# Editing a helical minibinder against a bacterial peroxiredoxin

The target was a bacterial thioredoxin-dependent peroxiredoxin, an enzyme that reduces peroxides.

Target sequence: MASSKLLEVGTRAPAFGLKDQDGTLRRLSHFKGRPVVLYFYPRDMTSGCTAQACEFRDQFPDFAALEVPVLGISPDAVDSHRKFADKHDLPFTLLADPKDDSGTPAVCEKYGVWQEKSMYGRRYKGVVRTTYLISPTGRITHRFDKVKPKEHAALVLQKLHEIA

Starting 64-residue binder: QSPKEMLEEMRHMFHVEMEELQEEILDNGEDFSEEQREEVRAIFKEIVDTFEDSHQRLREIVNQ

Modelled complex:
Amino acid sequence: MASSKLLEVGTRAPAFGLKDQDGTLRRLSHFKGRPVVLYFYPRDMTSGCTAQACEFRDQFPDFAALEVPVLGISPDAVDSHRKFADKHDLPFTLLADPKDDSGTPAVCEKYGVWQEKSMYGRRYKGVVRTTYLISPTGRITHRFDKVKPKEHAALVLQKLHEIA
Amino acid sequence: QSPKEMLEEMRHMFHVEMEELQEEILDNGEDFSEEQREEVRAIFKEIVDTFEDSHQRLREIVNQ
């Protein structure tokens, strides 16, 4: 298909190397041995993306107690992530996946979340809000599709308790 | 950043925000009748159509 396809549960999570909001290179392999929450969102500072990030922030002590890193990925640049994290006191990692020369954020594409979207027949490419749970050995154990920002962090935490 | 790139970035931001705002209004409008919900959708369609027309007109000027 012309659009990316979401990854299936049981497949190996694609590798990546992306800079976080402090400019530090983070690789998926750095988190081996722990379950990982990897969530993709369209854009820093929008109302929905802010609500989602703030809920992960508010639940962050519970994720930390489980030793589960939370990683948020969007096509925004490192400095945008820094401002977003500072404004909302976000304690978890935001990873920059800026568009390449073809206009595609490469890691978002590899995870199948860079898709054609439509609003009233007006098409555009964007990130579909998706969360993957990744096992300590690097396999996708769960996928949340068509994520609504409110209450999402609690649903993720509930799922982590179920598969622990 | 060229004006063409700025216009495309603005268009992307617009669509993300409009989707999020419409969803928030409809989700928090638990007392809305179906008729009111259709009116909200019609208003958002009008907003999106107007933006796309204006954006296209700007793109045509910038790409001369």

The target site comprised a loop and helix start (Pro42 to Cys49), a strand-and-loop segment (Lys117 to Tyr124), and the nearby Lys99, Arg129 and Lys148 to Lys150. Two binder helices faced it. All structures and binding outcomes were computed, and none was tested experimentally. Each trial was compared with the parent sequence, the best design up to that point.

## Trial 1: E19V/E20Q

In binder helix 1, Glu19 formed a salt bridge with target Lys117 and a hydrogen bond with Tyr124. Glu20 paired with target Arg129 and hydrogen-bonded to Thr46 and the Ser47 and Gly48 backbone. The edits were predicted to weaken binding. No reliable complex emerged, possibly because both charges facing these basic residues were gone.

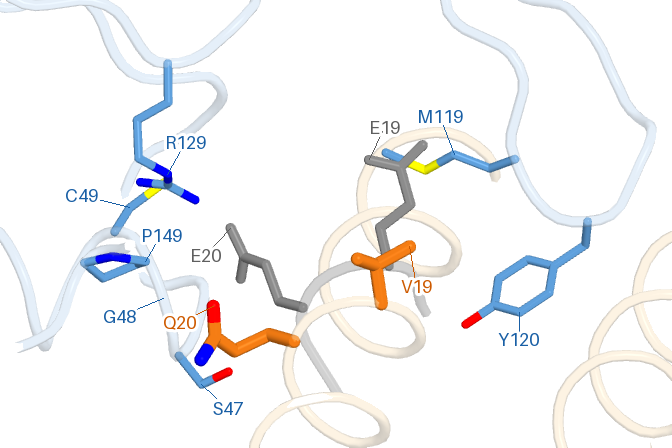
E19V/E20Q near target Ser47, Gly48, Met119 and Arg129, with old side chains gray, new ones orange and target residues blue. In every panel, a dashed line is a polar contact in that particular model; only those that persist from model to model count as bonds in the text.

## Trial 2: E23K/D49N

Binder Glu23 (helix 1) rested against target Lys148, and Asp49 (helix 2) formed a salt bridge with target Arg122. The result was a predicted loss, with the binder's position left uncertain. Lysine may have repelled Lys148, and asparagine could not keep the ion pair, but their effects were not separated.

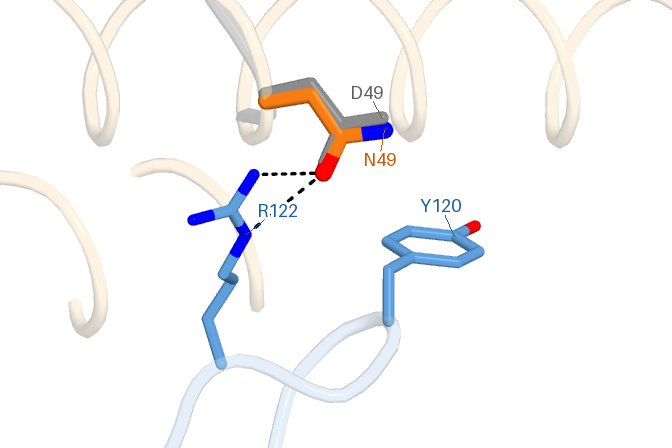
D49N beside target Tyr120 and Arg122.

## Trial 3: R11H

Binder Arg11, in helix 1, hydrogen-bonded to the backbone of target Arg123. Histidine was expected to hurt binding and gave no dependable placement. Its shorter side chain probably could not reach that backbone.

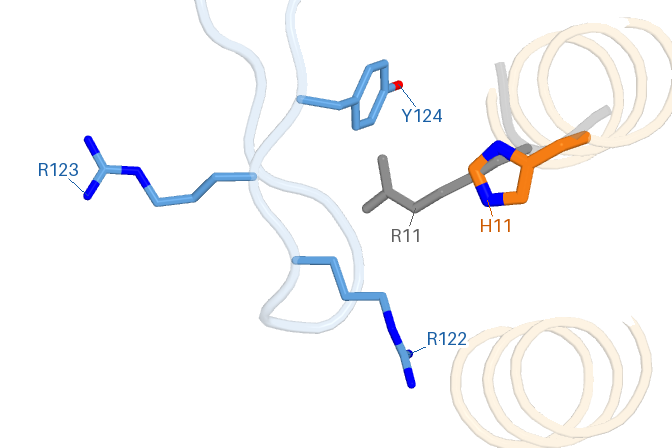
R11H with target Arg122, Arg123 and Tyr124.

## Trial 4: R11L/E20K

These edits replaced the binder's links to the target Arg123 backbone and to Arg129 and its surroundings. The predicted effect was negative, and the binding mode was unresolved. Leucine has no side-chain hydrogen-bond donor, and lysine would put a positive charge near Arg129. Either could have been responsible.

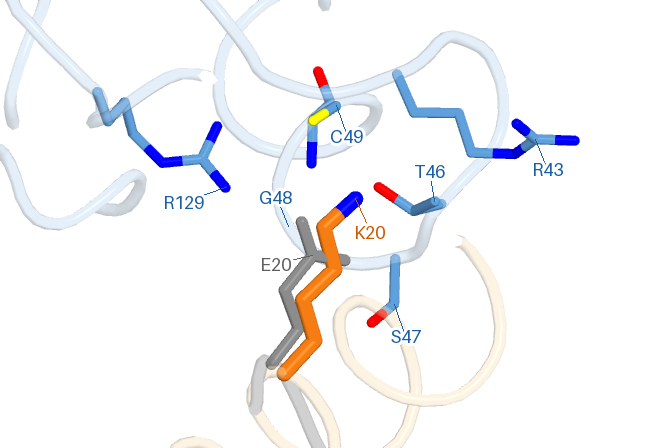
E20K overlaid on the parent pose, near target Thr46, Ser47, Gly48 and Arg129.

## Trial 5: K45F/V48I

In binder helix 2, Lys45 lay against target Tyr120, while Val48 touched Met119, Tyr120 and Arg122. The pair was predicted to impair binding, and no trustworthy pose was found. Added bulk may have crowded this patch.

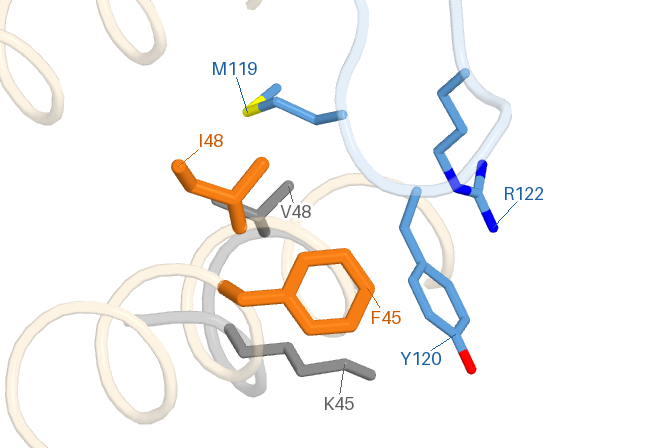
K45F/V48I facing target Met119, Tyr120 and Arg122.

## Trial 6: F44I

Binder Phe44, also in helix 2, leaned on target Tyr120. Predicted binding was essentially unchanged, and the edit was not kept. Isoleucine maintained the contact, suggesting that an aliphatic side chain could replace the ring.

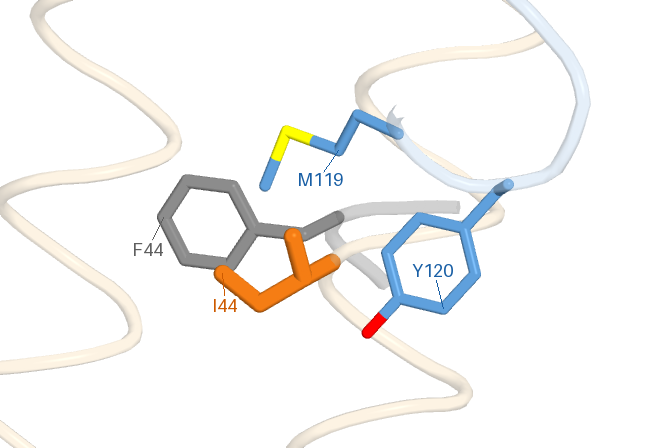
F44I next to target Met119 and Tyr120.

## Trial 7: R41L

Binder Arg41, in helix 2, hydrogen-bonded through its backbone to target Tyr120. The predicted effect was neutral, so arginine stayed. Leucine retained the bond, as might be expected for a main-chain interaction.

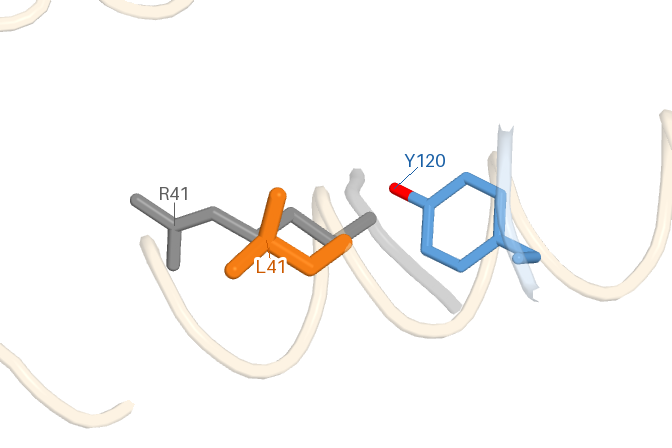
R41L beside target Tyr120.

## Trial 8: M13L

Binder Met13, in helix 1, sat against target Arg43. Leucine made little predicted difference and was not adopted. It touched the same residue, apparently supplying a comparable nonpolar surface.

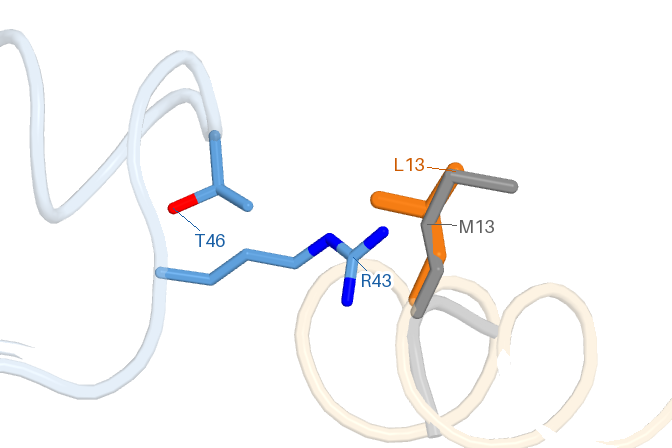
M13L near target Arg43 and Thr46.

## Trial 9: E19W/K45F

Binder Glu19 engaged target Lys117 and Tyr124, and Lys45 contacted Tyr120. The two aromatic substitutions brought a predicted loss, with no well-defined complex. As in trial 1, the Lys117 salt bridge was forfeited, although Phe45 could also have contributed.

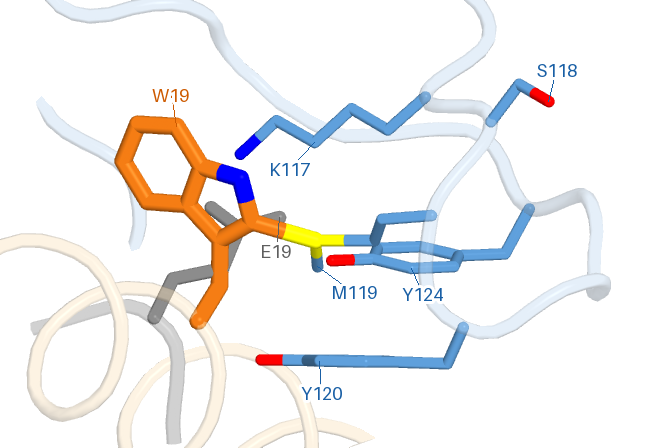
E19W among target Lys117, Met119, Tyr120 and Tyr124.

## Trial 10: Q22L

Binder Gln22, in helix 1, touched target Met119 and Tyr120 and hydrogen-bonded to the tyrosine. Leucine was predicted to weaken binding, and the binder could not be placed reliably. Nonpolar contact alone apparently did not replace the hydrogen bond.

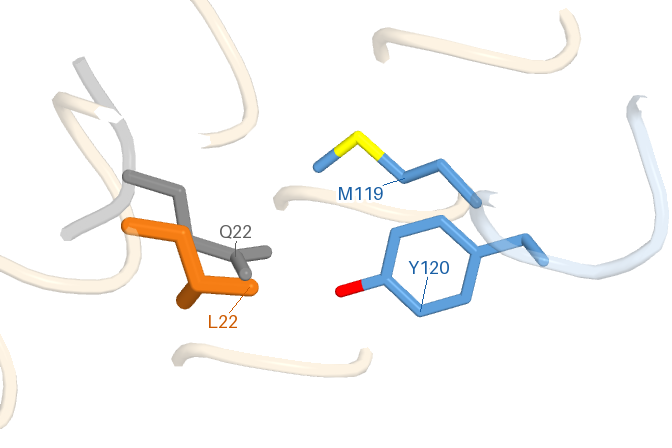
Q22L facing target Met119 and Tyr120.

## Trial 11: K45I/E52Q

On binder helix 2, Lys45 bordered target Tyr120 and Glu52 bordered Arg122. The edits were expected to hurt binding and left the pose in doubt. Losing an acid near Arg122 may have mattered. Every hydrophobic replacement of Lys45 had also accompanied a predicted loss, though always alongside another edit.

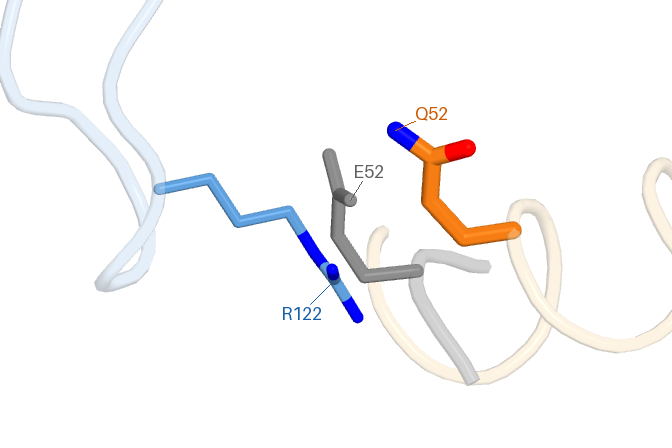
E52Q beside target Arg122.

## Trial 12: E17R/N28D

In binder helix 1, Glu17 contacted target Thr46, while Asn28 only grazed Lys150. The predicted effect was negative, and no convincing arrangement resulted. The earlier contacts did not explain this, although arginine added positive charge opposite a basic site.

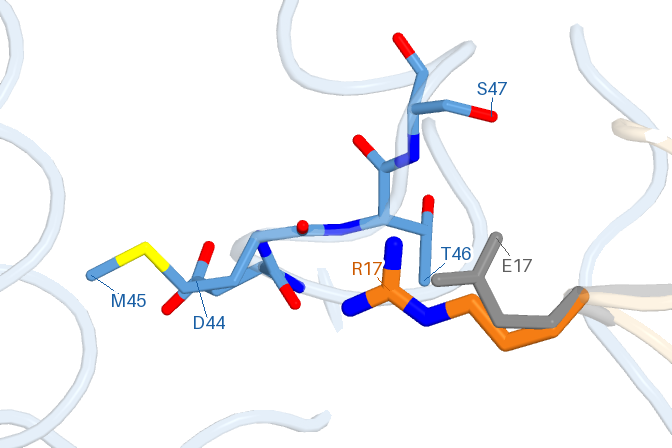
E17R overlaid on the parent pose, alongside target Asp44, Met45, Thr46 and Ser47.

## Trial 13: E20D/Q22E

Binder Glu20 paired with target Arg129 and hydrogen-bonded to the Thr46 to Gly48 stretch. Gln22 contacted Met119 and hydrogen-bonded to Tyr120. The edits were predicted to strengthen binding, and this variant became the parent sequence.

Asp20 kept the salt bridge but lost the hydrogen bonds. Glu22 kept its bond and packing with Tyr120 but no longer touched Met119. These contacts did not account for the gain, and neither edit was tested alone. Extra negative charge may have helped, while the pair preserved the interactions that neutral or basic residues at 20, and leucine at 22, could not make.

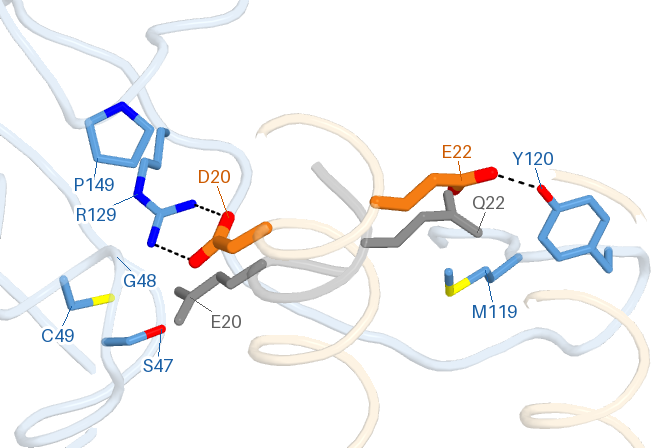
E20D/Q22E with target Ser47, Gly48, Met119, Tyr120 and Arg129.

## Trial 14: H12E

In the new parent sequence, His12 of helix 1 touched target Pro42, Arg43 and Tyr124 and hydrogen-bonded to Arg43. Glutamate produced a predicted gain and was carried forward. It formed salt bridges with target Arg43 and Lys99, and binder Glu19 gained packing against Tyr124. Charge pairing probably suited this basic patch better than the histidine ring.

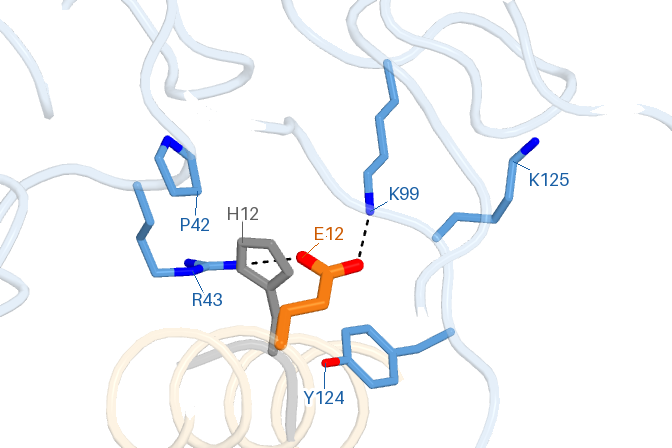
H12E among target Pro42, Arg43, Lys99 and Tyr124.

## Trial 15: E9D/H15F

In helix 1 of the parent sequence, Glu9 by now only brushed target Arg43, and His15 lay against Tyr124. The pair was predicted to improve binding and was retained. Asp9 formed a salt bridge with Arg43, while Phe15 spread across Met119, Arg122 and Tyr124. Better charge pairing, broader nonpolar contact or both could have produced the gain.

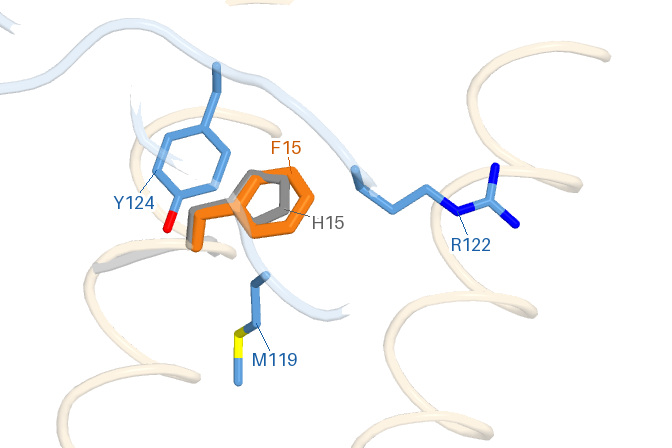
H15F against target Met119, Arg122 and Tyr124.

## Trial 16: E23D

Binder Glu23 still rested against target Lys148. Aspartate left predicted binding about level, so the parent sequence stood. The shorter side chain made no persistent target contact, suggesting that this packing contributed little.

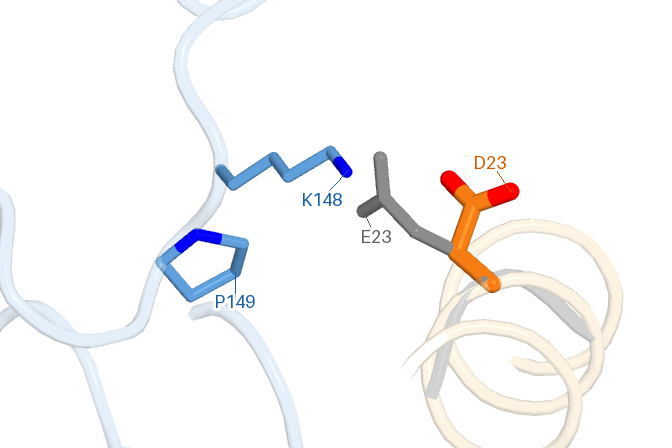
E23D near target Lys148 and Pro149.

## The best design

The best design, from trial 15, carried E9D/H12E/H15F/E20D/Q22E. Its predicted binding was far better than that of the starting design, and its interface was modelled with confidence.

Final sequence: QSPKEMLEDMREMFFVEMEDLEEEILDNGEDFSEEQREEVRAIFKEIVDTFEDSHQRLREIVNQ

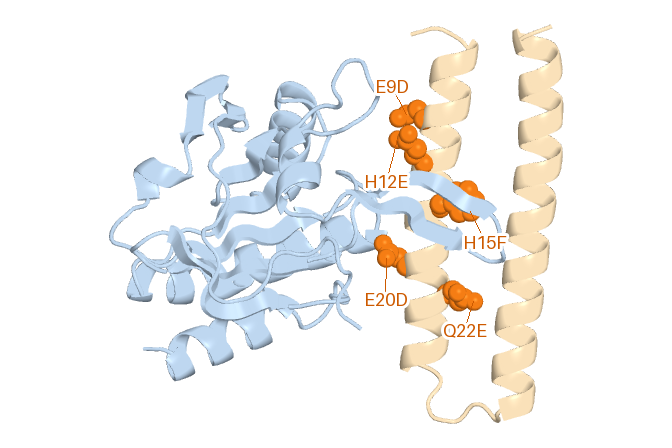
The final complex, with the target pale blue, the binder pale orange and side chains that differ from the start as orange spheres.

## What the predictions favored

The predictions favored acidic binder residues opposite the target's basic side chains. In the final model, Asp9 paired with target Arg43, Glu12 with Lys99, Glu19 with Lys117 and Asp20 with Arg129. Binder Glu24 and Asp27 reached target Lys150 and Lys148, and Asp49 and Asp53 paired with Arg122. Of these, only the acid at 12 was shown alone to improve predicted binding.

Nonpolar packing complemented these charges. Binder Phe15, Met18 and Val48 gathered around target Met119, Val16 covered Pro42 and Thr46, and Phe44 met Tyr120. Single edits supported keeping arginine at 11 to reach the Arg123 backbone and a hydrogen-bonding side chain at 22 for Tyr120. Leucine at 13 or 41, isoleucine at 44 and aspartate at 23 were tolerated without predicted benefit.

The predictions argued against histidine at 11 and leucine at 22. On the weaker evidence of paired edits, they also disfavored removing the acids at 19, 20, 49 or 52, placing basic residues at 17, 20 or 23, and introducing larger hydrophobic groups at 45 or 48.